Biochemist: The target is a VapC family toxin from Spirosomataceae, and the binder is an antibody Fv.

Target: MILDTNVYLKFCFEPSEKLEQLISQNALFAPSLLRFEVVNILRKYHFFKNVSLELVQAYEKNVFELIEAFVPDDELFTTAKELSFHLNHPIYDCLFLALALETSDIFATYDQKLSVKAASLNIATIDLNDL

Starting design: VH: QVQLVQSGAEVKKPGASVKVSCKASGYTFRDLKISWVRQAPGQGLEWMGVIWPFGKTNYAQKLQGRVTMTTDTSTSTAYMELRSLRSDDTAVYYCARRTQQGLDVWGQGTTVTVSS VL: DIQMTQSPSSLSASVGDRVTITCRASEDINKVLSWYQQKPGKAPKLLIYAASSLQTGVPSRFSGSGSGTDFTLTISSLQPEDFATYYCQQQLYGTTFGQGTKLEIK

Predicted structure:
Amino acid sequence: MILDTNVYLKFCFEPSEKLEQLISQNALFAPSLLRFEVVNILRKYHFFKNVSLELVQAYEKNVFELIEAFVPDDELFTTAKELSFHLNHPIYDCLFLALALETSDIFATYDQKLSVKAASLNIATIDLNDL
Amino acid sequence: QVQLVQSGAEVKKPGASVKVSCKASGYTFRDLKISWVRQAPGQGLEWMGVIWPFGKTNYAQKLQGRVTMTTDTSTSTAYMELRSLRSDDTAVYYCARRTQQGLDVWGQGTTVTVSS
Amino acid sequence: DIQMTQSPSSLSASVGDRVTITCRASEDINKVLSWYQQKPGKAPKLLIYAASSLQTGVPSRFSGSGSGTDFTLTISSLQPEDFATYYCQQQLYGTTFGQGTKLEIK
């Protein structure tokens, strides 16, 4: 299963039993870019939401422990670039879509626009707002 | 193209164990996800579990504690072991490739007969 | 685990009939549902995935619909080769098959 970065962070800050059930029943894979996005978002929480460095480090560790394997961005780049121009969508999100295509995995997100675009590519997609 | 070839038929006594192999060919990086499904004579399909790349497993609750699924990546082979066999474990055992599209490639099946 | 309930358990129909088989999940499974056809002595064959998508090589008389908990397989004009047992399957929360529907041709 492929989750976008926002899903992992929402799980850390606002855990839910349904999301936990979904995560436990599936193996999670992510582009290596995820690590940079997670750290950048947690940096914003530290400086703008007063989250301690200790808690930032714990959340980072928890997110990375959920992930079975990271896929190098270079392996996804050509496909992600093609998807970005095809969909008129940021390449960073398209790395996640490229991974979903390569692994034949379900893509899950809270972003309704991204969900519709993923479905147009015949990626099995879950809008997590509907759960 | 993925092809799945299973080990041959087995006859076992109650209380024994069985280990069925499933050799995959034509798979690509990260798409080797193997589900195991069994079917008792005259009965429906029963899912047993799945193994993902790198070895994460999810087992049917009914079989938890009796089943173990493993892979050997060097031989592209998945294994399913069922322990403490009973007569109601008599079935055809299938391996199948799991994708977002369901179980799209199936092995030929392995008949396991458990008799006293 | 999620329960998958098919209806009917068996049915008989004539060539050319429209046949409908239903599948109900005990919990919301979105569209992560597949349909299989199995003939005696053979492994199952995938027909429909993602509730409504037709697998390659499957005749267009087969169609699927539904989302959430209620799903339907339809054969628009029954052919003699459609004698088989049909299974629904979810794979969002583990994997569960329905109990099967045996279709007999009159």

How does it sit?

Structural biologist: All structures and binding effects here are a model's informed guesses, not measurements. Numbering is sequential along each chain; H: and L: mark heavy and light chains, and unprefixed residues are the target's. The heavy loops cover N26, A27, F29 and the stretch from E102 to D105, while CDR-L3 meets the helix bearing Q21, L22 and Q25.

Biochemist: H:K33 in CDR-H1 salt-bridges D105 and hydrogen-bonds the T103 and S104 backbone; H:F54 in CDR-H2 rests on F29, E68 and A69. Do H:K33R and H:F54M impair binding?

Structural biologist: Yes, predicted binding is severely impaired, with no reliable pose. Arginine keeps the charge but may fit poorly, and methionine lacks the flat ring.

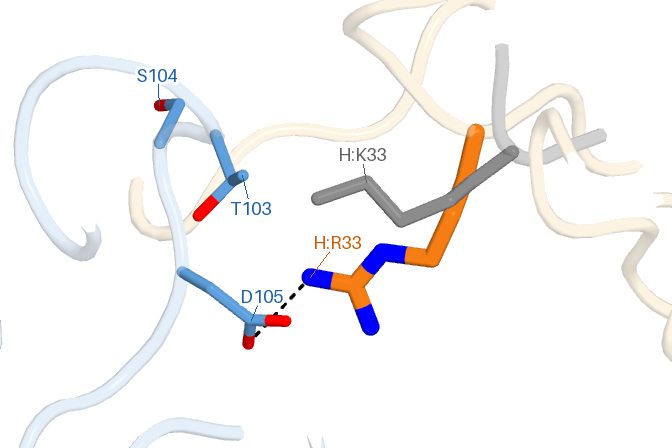
H:K33R by T103, S104 and D105, with the old side chain gray, the new orange and target residues blue. These views use one predicted model apiece and draw its polar contacts as dashes; the discussion ignores those that don't recur across predictions.

Biochemist: H:K56 hydrogen-bonds the N26 backbone and lies against N26 and A27. What happens with H:K56Y plus H:F54M?

Structural biologist: Binding probably deteriorates, and placement is uncertain. Both trials remove the ring beside F29, making that a suspect.

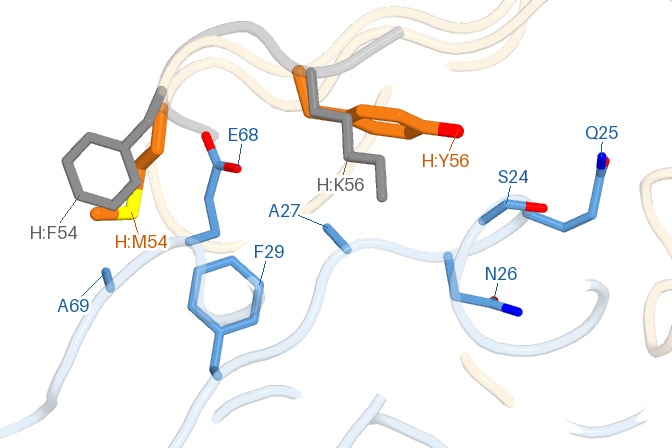
H:K56Y and H:F54M, overlaid on the earlier pose, near N26, A27 and F29.

Biochemist: H:R30 salt-bridges E75 and E102. H:Q100 in CDR-H3 pairs backbones with S104 and touches D105 and A124. Are H:R30H and H:Q100H tolerated?

Structural biologist: No, predicted affinity drops sharply, without a dependable pose. Histidine, short and mostly neutral, probably cannot replace arginine between two glutamates.

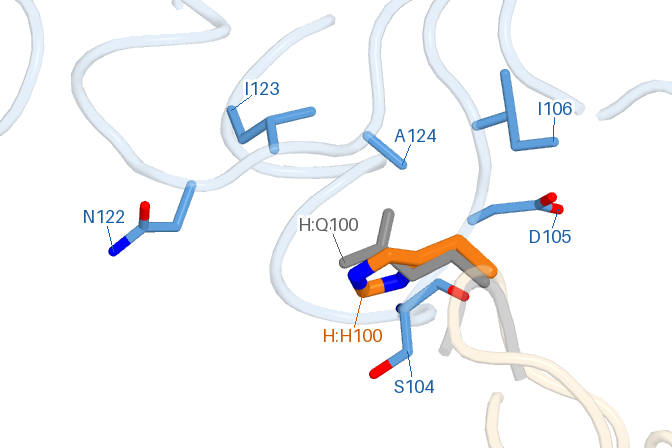
H:Q100H near S104, D105 and A124.

Biochemist: L:E27 in CDR-L1 grazes Q21. Is the binder improved by L:E27D with H:K56N, at the N26 contact?

Structural biologist: It appears not; modelled binding is far worse and the pose unresolved. Both swaps shorten side chains, and asparagine may not reach N26.

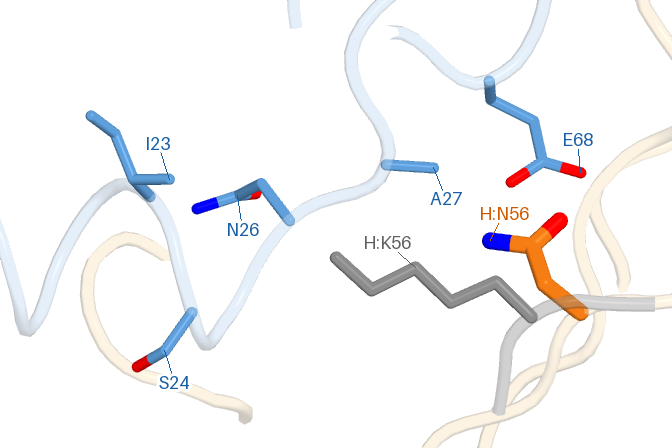
H:K56N near N26, A27 and E68.

Biochemist: H:G55 just brushes E68. Which way does binding move with H:G55I and H:Q100F, beside S104?

Structural biologist: Steeply downward, by prediction, with no trustworthy pose. Isoleucine could strain the glycine's turn, or phenylalanine could crowd the target's loop.

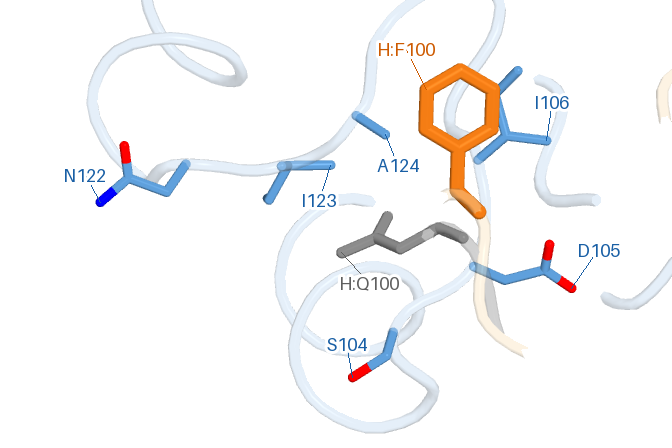
H:Q100F near S104, D105 and A124.

Biochemist: H:W52 lies against N26 and A27. Does H:W52L, together with H:Q100Y, impair binding?

Structural biologist: Yes, heavily in the model, which cannot place the binder confidently. Leucine offers less surface. Every ring tried at H:100 accompanies a large loss, though always with another swap.

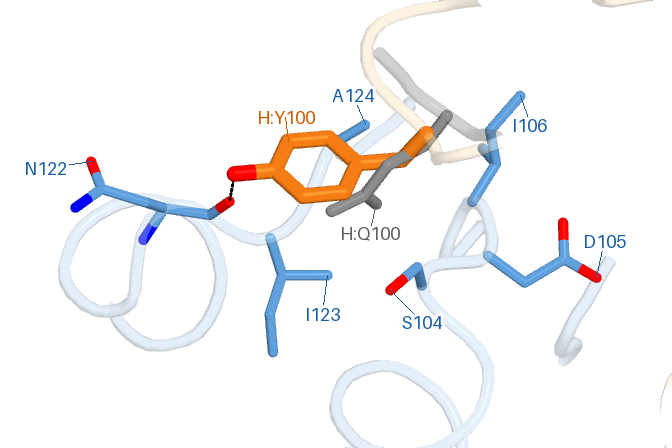
H:Q100Y near S104, D105 and A124.

Biochemist: L:Y93 in CDR-L3 covers Q21 and L22. What happens with L:Y93V, L:E27Q near Q21, and H:K33I at the D105 bridge?

Structural biologist: Binding probably deteriorates greatly, and no firm pose emerges. Isoleucine cannot form that bridge, and valine would cover less helix.

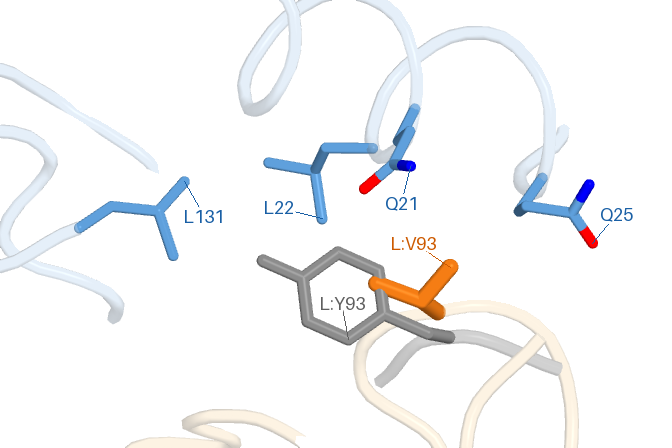
L:Y93V near Q21, L22 and Q25.

Biochemist: Are H:R30F, H:W52Y and L:Y93T tolerated, at the contacts with E75, A27 and L22 respectively?

Structural biologist: No, much predicted affinity is lost, and the pose is doubtful. Removing a charge and shrinking two aromatics could each contribute. The starting design remains the current lead.

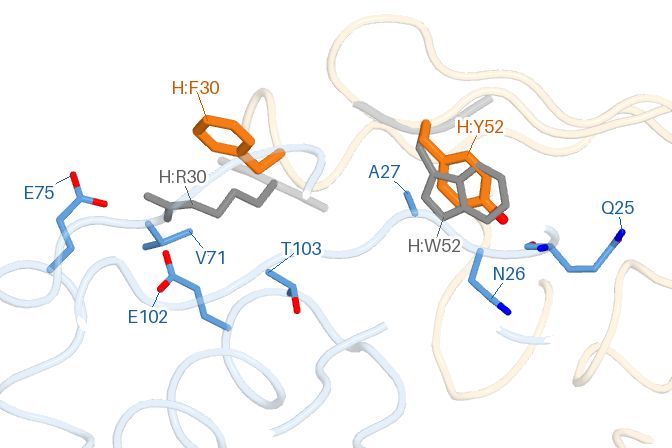
H:R30F and H:W52Y, overlaid on the earlier pose, near A27, E75 and E102.

Biochemist: H:D31 has no consistent contact, and L:D28 skims D130. Is the binder improved by H:D31S and L:D28N?

Structural biologist: It appears so in the model, and this becomes the current lead. H:S31 lightly touches E102, T103 and S104, while L:N28 hydrogen-bonds the D130 backbone. Each swap removes a negative charge near a target acid, plausibly easing repulsion.

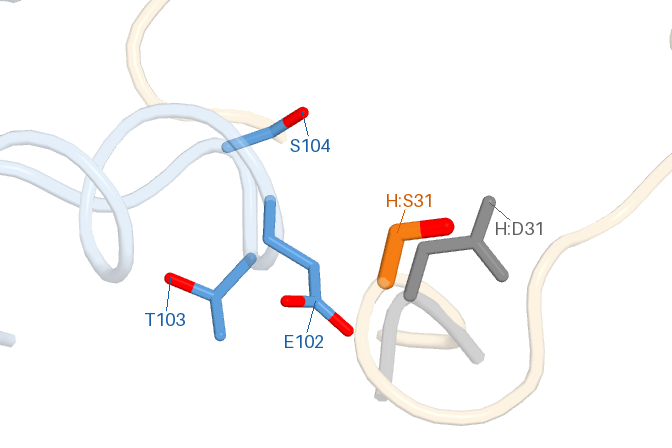
H:D31S beside E102, T103 and S104.

Biochemist: H:N58 hydrogen-bonds the Q25 backbone, and L:V32 hardly reaches I106 and I126. Which direction for H:N58R with L:V32F?

Structural biologist: Upward: predicted binding improves, and both are kept. H:R58 trades the bond for contact with A27, and L:F32 settles against I106, A124 and I126. Filling that hydrophobic patch may outweigh what slips elsewhere, including the D130 bond and H:Q100's contact with A124.

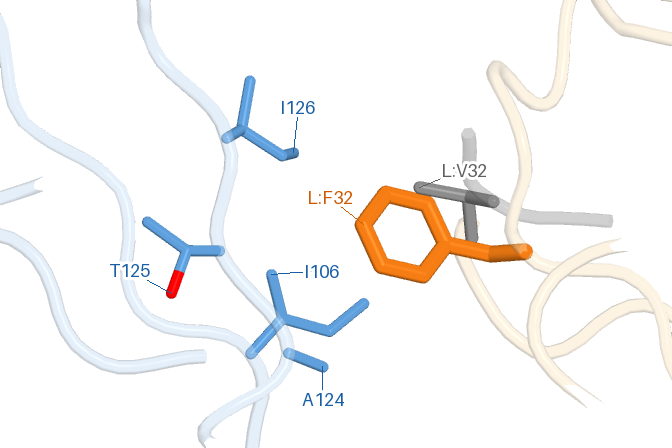
L:V32F beside I106, A124 and I126.

Biochemist: L:K31 grazes T125, L:F32 occupies that patch, and L:Y93 now touches Q21, L22 and Q25. Do L:K31F, L:F32M and L:Y93I impair binding?

Structural biologist: Yes, predicted binding is impaired, so the current lead stands. L:F31 gains A124 and T125, and L:I93 keeps the same partners, but L:M32 holds only I106. Thinner coverage of the patch is a plausible cause.

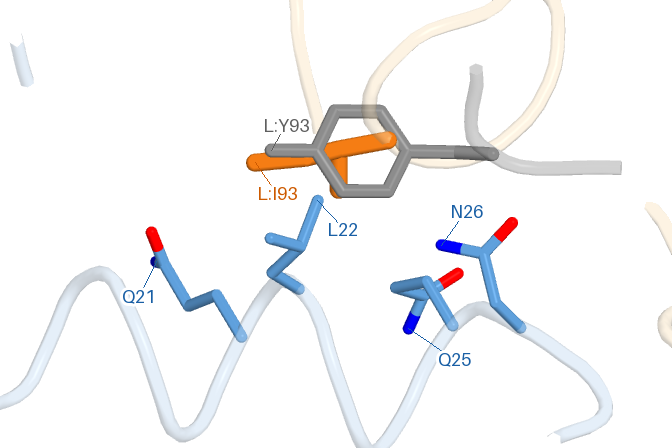
L:Y93I beside Q21, L22 and Q25.

Biochemist: H:R58 rests on A27, and H:Q101 in CDR-H3 scarcely meets N122. What happens with H:R58K and H:Q101F?

Structural biologist: Binding probably improves, and both carry forward. H:K58 only brushes S24 and Q25, but H:F101 lies against N122 and A124, perhaps burying more surface. Elsewhere, H:R98 gains a hydrogen bond to N26, H:Q100 regains A124, and L:E27 salt-bridges K18, so the cause is hard to assign.

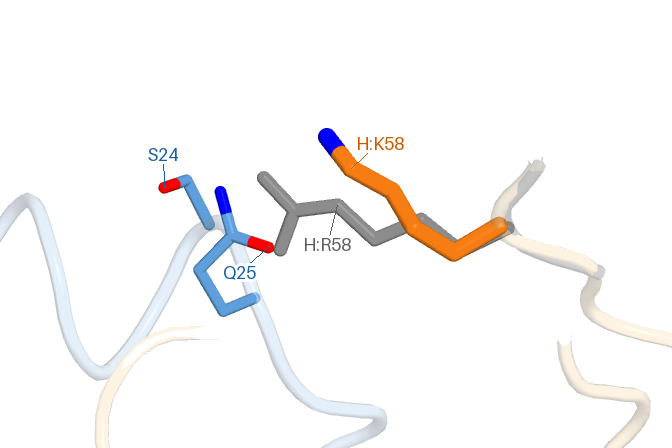
H:R58K near S24 and Q25, with the old binder overlaid on the new pose.

Biochemist: With H:R98 in CDR-H3 bonding N26, and L:Y93 against K18, Q21 and L22, are H:R98K and L:Y93T tolerated?

Structural biologist: No, computed affinity falls a long way, and neither is kept. H:K98 has no stable contact, L:T93 rests only on Q25, and the K18 bridge disappears. Threonine seems too small to span the helix face.

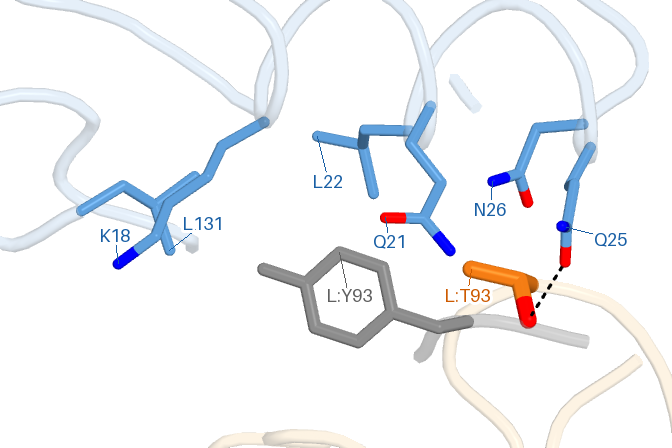
L:Y93T near K18, Q21, L22 and Q25.

Biochemist: From those same contacts, plus L:E27's bridge to K18, is the binder improved by H:R98L, L:E27T and L:Y93F?

Structural biologist: It appears so; the prediction makes this the current lead. L:F93 keeps K18, Q21 and L22 and adds L131, while L:T27 hydrogen-bonds K18. The D130 bond returns, L:N30 meets I126, and H:K58 settles on Q25. H:L98 also gives up the N26 bond, suggesting the previous trial's loss owed more to the missing ring at L:93.

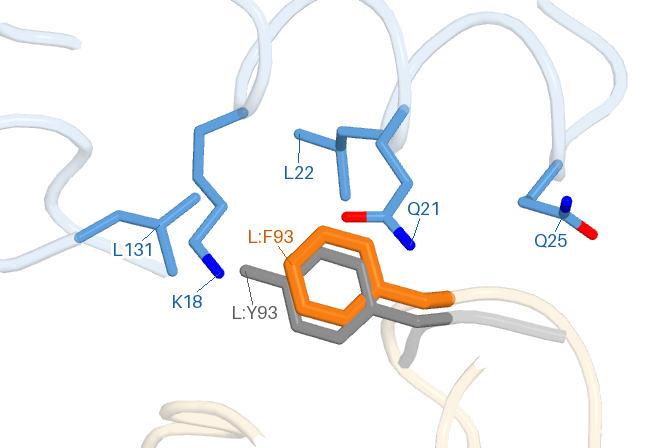
L:Y93F beside K18, Q21, L22 and L131.

Biochemist: Which design is best overall?

Structural biologist: That one, with a confidently modelled interface and far better predicted binding than the start. It carries H:D31S, H:N58K, H:R98L, H:Q101F, L:E27T, L:D28N, L:V32F and L:Y93F.

Final design: VH: QVQLVQSGAEVKKPGASVKVSCKASGYTFRSLKISWVRQAPGQGLEWMGVIWPFGKTKYAQKLQGRVTMTTDTSTSTAYMELRSLRSDDTAVYYCARLTQFGLDVWGQGTTVTVSS VL: DIQMTQSPSSLSASVGDRVTITCRASTNINKFLSWYQQKPGKAPKLLIYAASSLQTGVPSRFSGSGSGTDFTLTISSLQPEDFATYYCQQQLFGTTFGQGTKLEIK

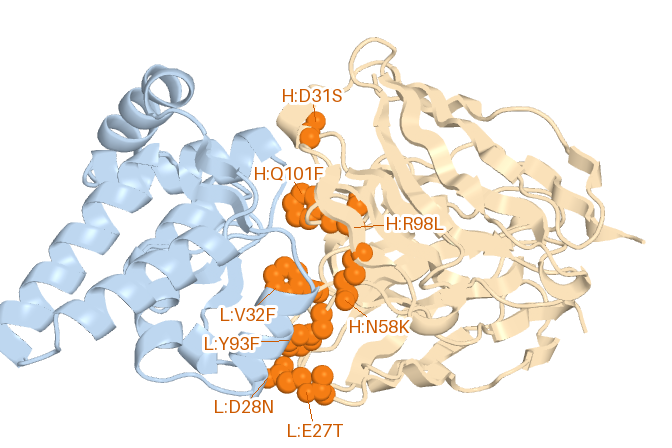
The whole final complex, with the target pale blue, the binder pale orange and changed side chains as orange spheres.

Biochemist: So what does this target want?

Structural biologist: No swap was tried alone, so each preference is an inference. The predictions favor keeping H:R30 against E75 and E102, H:K33 against D105, and H:K56 reaching the N26 backbone. They favor aromatic H:W52 and H:F54 over A27 and F29, with glutamine at H:100 along S104.

On the light chain, they favor phenylalanine at L:32 for I106 and I126, and at L:93 for the helix around L22. Neutral polar residues at H:31 and L:28 appear to suit their acidic neighbors, and a ring at H:101 may help.

They argue against rings at H:100, replacing the basic anchors, and trading the interface aromatics for smaller or more flexible side chains.